Interviewer: The target is an Immunity protein 63 domain-containing protein from Flavobacteriaceae: MDILEIEKIIKNFSDLSFIGLSFKLPVYTEGDFYIIGVDYEDKIGVNHSNHSVYSLSESILFINSSLNQLLDCLLFFTKNFDFQEEYSDTLRSEKLKTIKSHFLKIDTPCLDSNTWWSYILEQVEEGIL

The starting design is an 84-residue minibinder: DVDYTTRQFKKRVEFIFGVPEDDVQAAIDEMLAQPGKAEELAEKLARQLIDKFVPKSVDPEEAEKMFQALAQLLLRFVKYLLRN

Predicted structure:
């Protein structure tokens, strides 16, 4: 996968905003990564070798096994959860259970411990997001 | 990772409410210093932060909703920290 293929994919999602996450054009190379966007001040990169997606914070944080799987997860989450809605604790947990189940079908590793998605979903469950 | 979650929480509060990250941290620190008063302090500190940083031109009903939301977020986050 090269820069042109990545740019074609993210061009269709240039208007997507998910919490602090947004995709940025042009895509450029930095170290072992194609930089495709940001999560607040952290760069989001696709690794040249394994094509997996990472958040490049103080430590490198796994997000998804591929860019397409990240996009599938983002689309499913945003379709099934509204951050502006005031869900009861029970309904919020039920929605998160549905989201986690679908994420495991899309990309099982994205819900391993200490992943970007594991932290996001923990924060949503705790109600601090 | 507690440090990662704390950094993200402060950025979200600043983005939503306009409260600077240092002021969010100070509120968290005050609540952690008196965990038995955390609920009481969450309301007090949220009111102080909303009064200080939300423009007076904001509709009072909206400002009240912001106060309630911030108080709830601060309390939830401090409880998260005390658990972890």

How does it sit on the target?

Designer: All structures and binding effects here are inferred by computation, not observed. The binder mainly uses helices 1 and 4. From helix 1, Y4 lies against the target's L61 and Y119, while R12 reaches its Y40, Q123 and L129. The binder's F9, L73, F77 and Y80 gather around target I128.

Interviewer: The first mutant changes the binder's R to D at position 7 and Y to N at position 80. What happens?

Designer: R7, in helix 1, has no steady partner, while Y80, in helix 4, rests against target E122, E126 and I128. The pair is predicted to destabilize the complex greatly and is dropped. No reliable binding pose emerges. Losing the ring's packing is a plausible cause, but the substitutions cannot be separated.

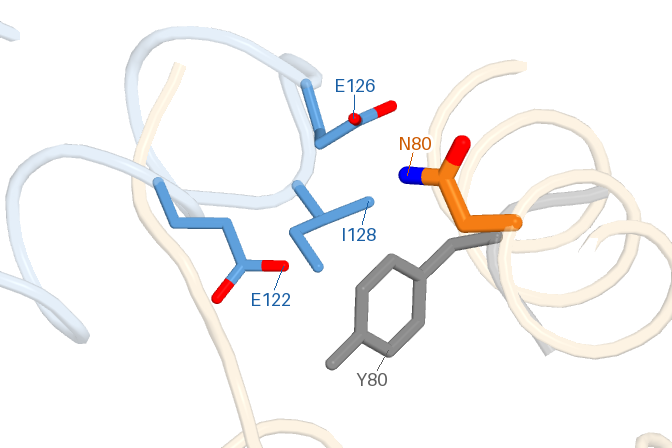
Y to N at position 80, laid onto the earlier design's pose near target E122, E126 and I128, with the old side chain gray, the new one orange and target residues blue. Dashes in these pictures mark polar contacts in a single prediction; the text goes by what most predictions agree on, which may be fewer bonds.

Interviewer: What about R to K at position 7 alone?

Designer: The arginine has no lasting contact to lose, and predicted binding is about the same. The lysine forms a salt bridge with target E58, which apparently adds little. The start remains the working design.

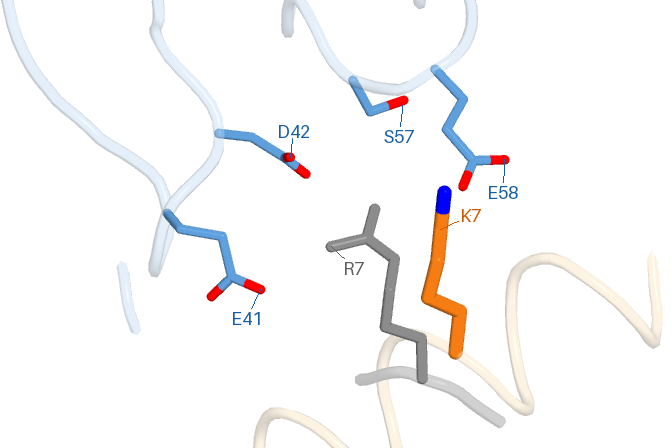
R to K at position 7, near target E41, D42, S57 and E58.

Interviewer: And Y to F at position 80?

Designer: This removes the hydroxyl from the ring lying against target E122, E126 and I128. Predicted stability hardly changes, so Y80 stays. Phenylalanine touches the same residues, suggesting that the ring does most of the work.

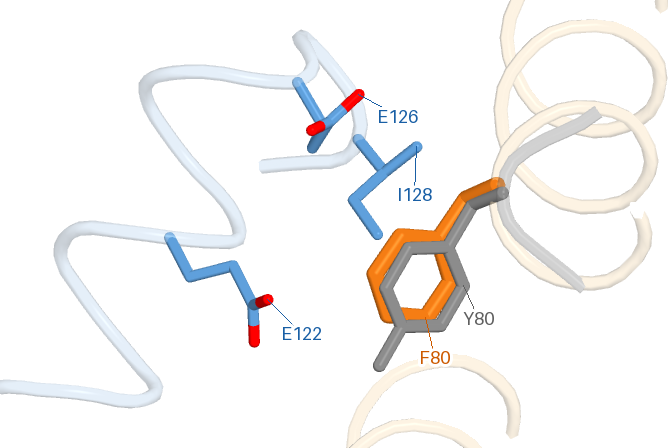
Y to F at position 80, beside target E122, E126 and I128.

Interviewer: How does Y to R at position 80 fare?

Designer: A positive charge replaces the ring beside those target glutamates and I128. The mutant is predicted to bind more weakly and is set aside. Its placement is uncertain, but complementary charge seems a poor substitute for a flat aromatic surface here.

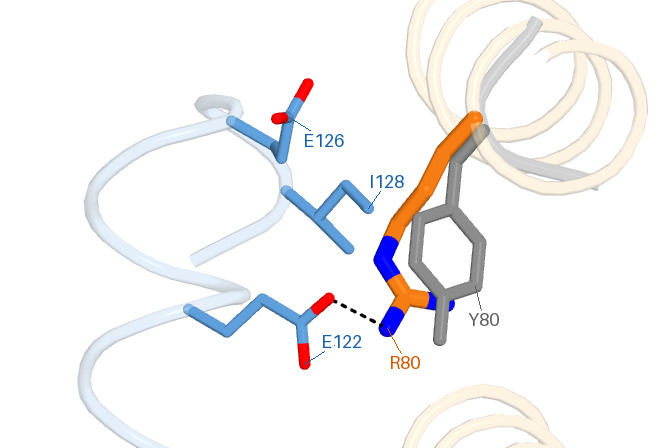
Y to R at position 80, beside target E122, E126 and I128.

Interviewer: Take R to L at position 7 with R to Y at position 76.

Designer: R7 is largely free. R76, in helix 4, touches target G127 and hydrogen-bonds to its backbone, but sits near the similarly charged target R92. This mutant is predicted to bind far more weakly, so neither substitution is kept. It has no dependable pose. A bulky ring may fit poorly by G127, though the leucine could also contribute.

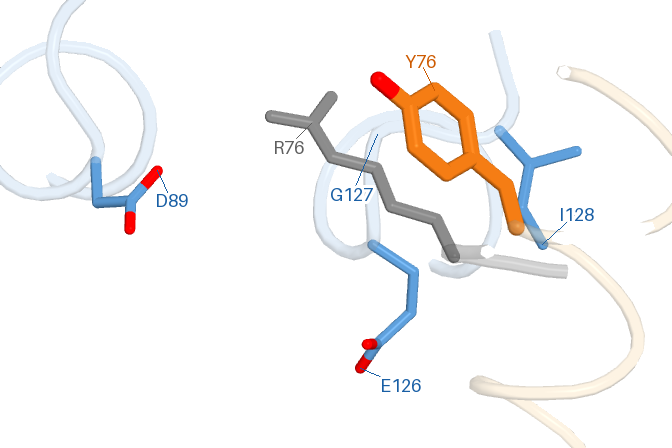
R to Y at position 76, near target D89, E126, G127 and I128.

Interviewer: What of F to Y at position 77 and R to Y at position 83?

Designer: Both lie in helix 4, where F77 contacts target I128 and R83 makes a salt bridge with target E126. Together they are predicted to destabilize the complex, and the working design stands. The new geometry is unclear. The cost could come from a hydroxyl in a nonpolar contact, the lost charge pair, or both.

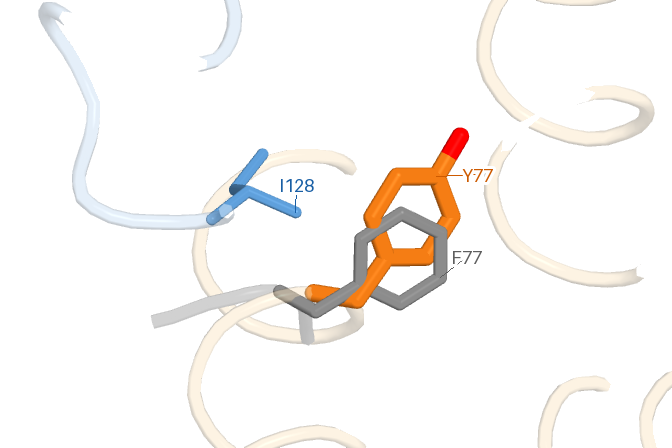
F to Y at position 77, beside target I128.

Interviewer: And D to K at position 1 with Y to R at position 4?

Designer: D1, in the opening loop, touches target Y119, and Y4 covers target L61 and Y119. The mutant is predicted to bind more weakly and is not retained. It cannot be placed with confidence, but two flexible, positive side chains may be ill suited to this largely hydrophobic patch.

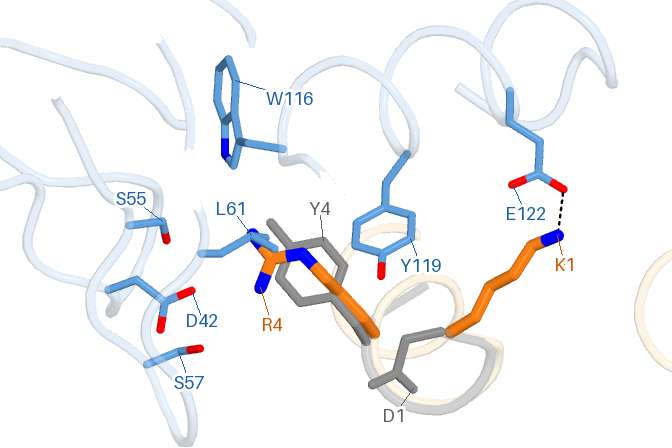
Y to R at position 4 and D to K at position 1, near target L61, W116 and Y119.

Interviewer: What comes of R to N at position 7 and R to I at position 12?

Designer: Unlike R7, its helix 1 neighbour R12 is well engaged, touching target Y40 and L129 and hydrogen-bonding to Q123. The pair is predicted to destabilize the complex severely, so both arginines stay. No clear pose results. Isoleucine's side chain cannot hydrogen-bond, which may account for part of the loss.

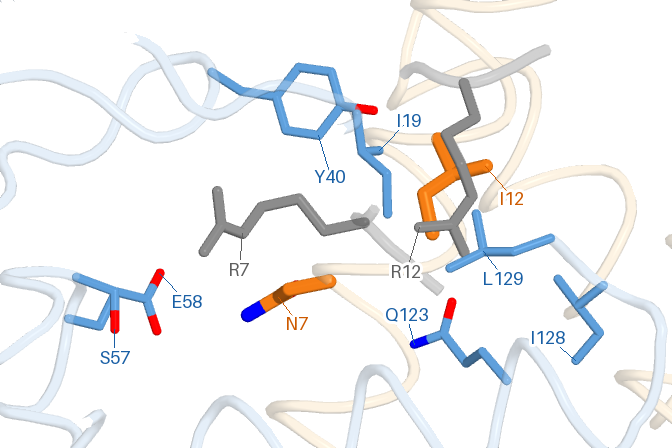
R to I at position 12 and R to N at position 7, near target Y40, E58, Q123 and L129.

Interviewer: How about V to I at position 19?

Designer: Binder V19 sits in a loop with no persistent target contact. Predicted binding is essentially unchanged, and valine stays. Isoleucine does not engage the target either, which probably explains why.

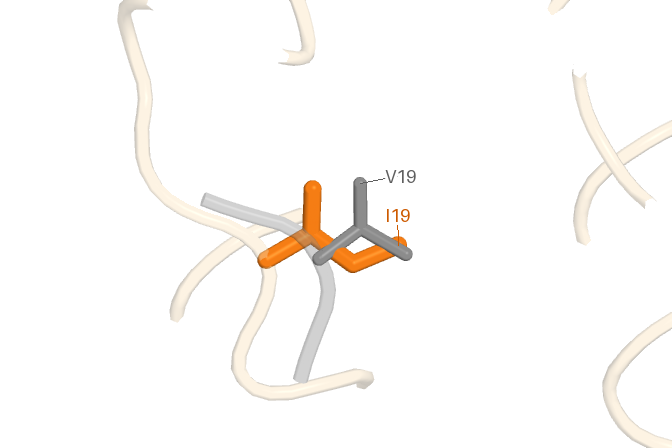
V to I at position 19, with no target residue close enough to draw.

Interviewer: And Q to W at position 8 with R to F at position 12?

Designer: Q8, in helix 1, only grazes target D39, D42 and Q123, while R12 meets target Y40, Q123 and L129. This combination is predicted to bind more weakly and is dropped. Without a trustworthy pose, I can only infer that the rings crowd the site or sacrifice useful hydrogen bonding.

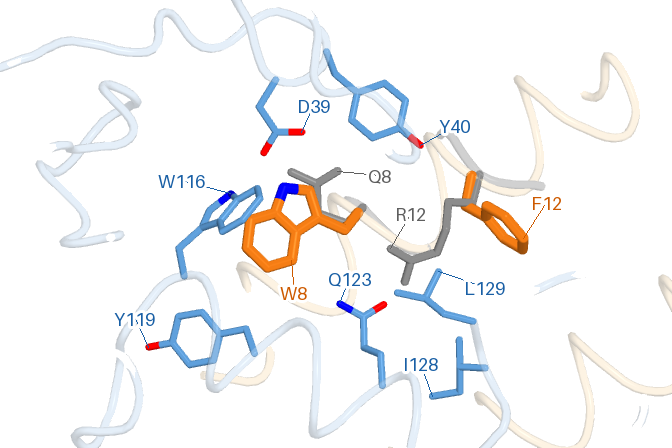
Q to W at position 8 and R to F at position 12, near target D39, Y40, Q123 and L129.

Interviewer: What does R to N at position 76 do?

Designer: The arginine bonds to the backbone of target G127 while lying near target R92. The substitution is predicted to stabilize the complex, and this mutant becomes the working design. Asparagine keeps both the hydrogen bond and the packing at G127, and binder R12 gains a hydrogen bond to the backbone of target I128. The likely benefit is removing charge repulsion while preserving the backbone contact.

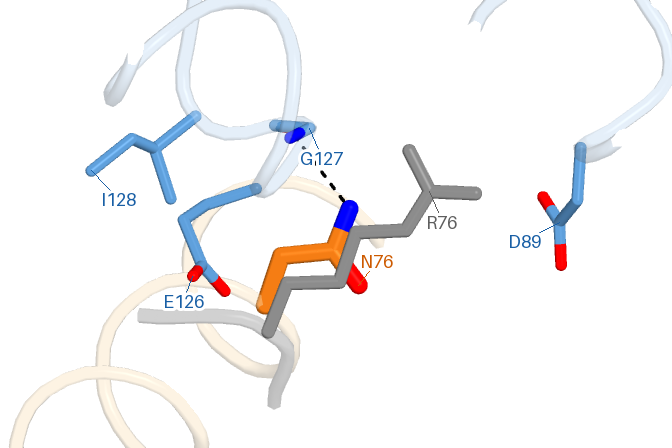
R to N at position 76, near target D89, E126, G127 and I128.

Interviewer: On that background, what about R to I at position 12 alone?

Designer: R12 now bonds to the backbone of target I128 and leans on L129. With isoleucine, the design is predicted to bind far more weakly, so R12 stays. There is no reliable pose, but this time the substitution is isolated. The position probably needs a hydrogen-bonding side chain, and isoleucine's branched shape may also fit badly.

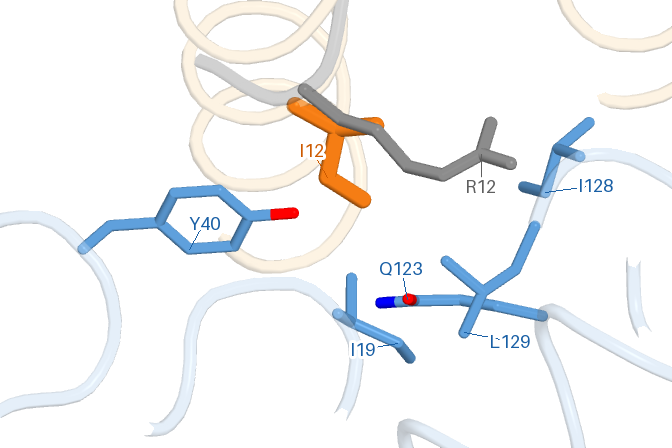
R to I at position 12, near target Y40, Q123, I128 and L129.

Interviewer: And F to Y at position 9?

Designer: F9, in helix 1, presses against target I128. Adding the hydroxyl is predicted to destabilize the complex greatly, and phenylalanine is retained. Tyrosine only brushes I128. Binder L73 also loses its packing with target I128, and N76 with target G127, although R83 gains a hydrogen bond to the backbone of target E126. The hydrophobic cluster seems unable to accommodate a polar group here.

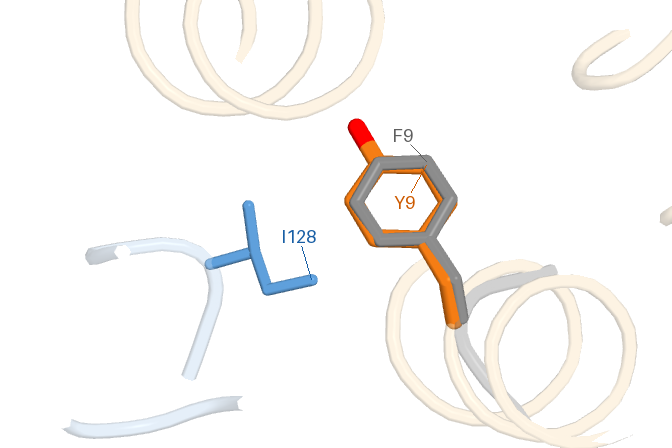
F to Y at position 9, beside target I128.

Interviewer: Consider T to I at position 5 with A to H at position 69.

Designer: T5, in helix 1, touches target Q123, and A69, in helix 4, has no regular partner. The mutant is predicted to bind far more tightly and takes over as the working design. I5 spans target Y119, E122 and Q123, H69 lightly meets target F83 and Q84, and binder Y80 gains a hydrogen bond to target E122. Isoleucine's broader nonpolar surface may help, but neither substitution can be credited alone.

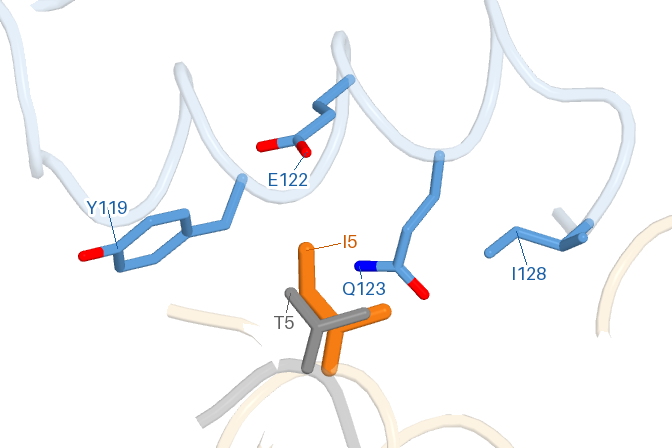
T to I at position 5, near target Y119, E122, Q123 and I128.

Interviewer: What about R to N at position 12 with F to M at position 77?

Designer: Here R12 touches target I19 and L129 and hydrogen-bonds to Q123 and the I128 backbone, while F77 rests on I128. The pair is predicted to stabilize the complex greatly, and both are carried forward. N12 hydrogen-bonds to target Y40 and Q123 and still touches L129, and M77 maintains contact with I128. Binder K11 gains a backbone hydrogen bond to target Y40, and H69 settles against target Q84 and E86, though Q8 loses a hydrogen bond to target D39. A shorter polar residue and a flexible hydrophobic one may let the helices seat better, but their separate shares are unknown.

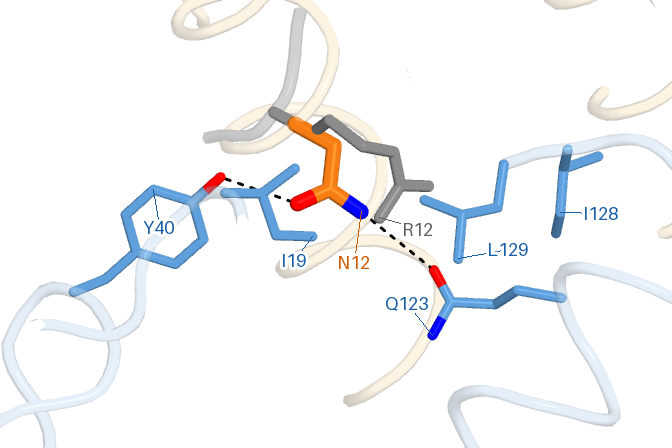
R to N at position 12, near target I19, Y40, Q123 and L129.

Interviewer: And R to H at position 83?

Designer: R83 forms the salt bridge with target E126. The mutant is predicted to bind about as tightly, so the working design is unchanged. Histidine makes no steady contact, which suggests that this bridge contributes little.

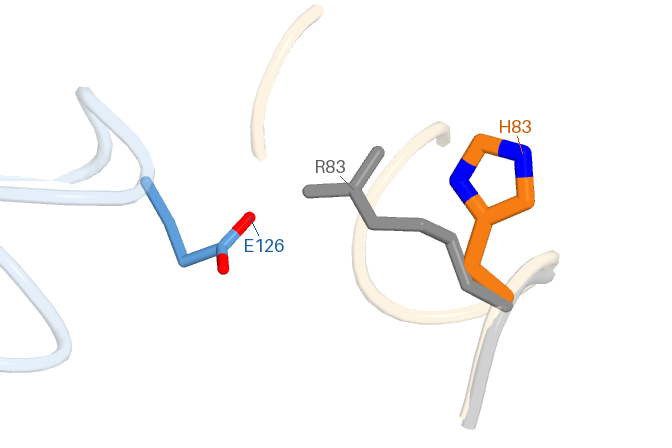
R to H at position 83, near target E126.

Interviewer: Which design comes out best overall?

Designer: The one combining I5, N12, H69, N76 and M77. It is predicted to bind far more tightly than the start, with a confidently modelled interface. Its sequence is: DVDYITRQFKKNVEFIFGVPEDDVQAAIDEMLAQPGKAEELAEKLARQLIDKFVPKSVDPEEAEKMFQHLAQLLLNMVKYLLRN

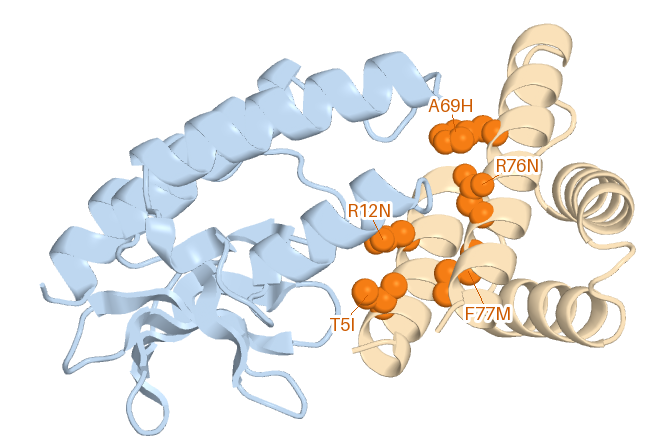
The whole final complex, with the target pale blue, the binder pale orange and side chains that differ from the start as orange spheres.

Interviewer: So what does this target want from a binder?

Designer: The predictions favor a hydrophobic cluster around target I128, built from binder F9, L73, M77 and an aromatic ring at position 80. Binder Y4 and I5 cover a second patch at target Y119. Compact hydrogen-bonding side chains suit position 12, facing target Y40 and Q123, and position 76, facing the backbone of target G127. H69 extends the interface to target Q84 and E86, although support for it, I5, N12 and M77 comes only from paired substitutions.

The predictions disfavor a hydroxyl on the ring at position 9, isoleucine at 12, and arginine at 76 or 80. Pairs that put phenylalanine at 12, arginine at 4, or tyrosine at 76 or 77 also fare poorly. Salt bridges from positions 7 and 83 appear to matter less to predicted binding than close nonpolar packing and well-placed hydrogen bonds.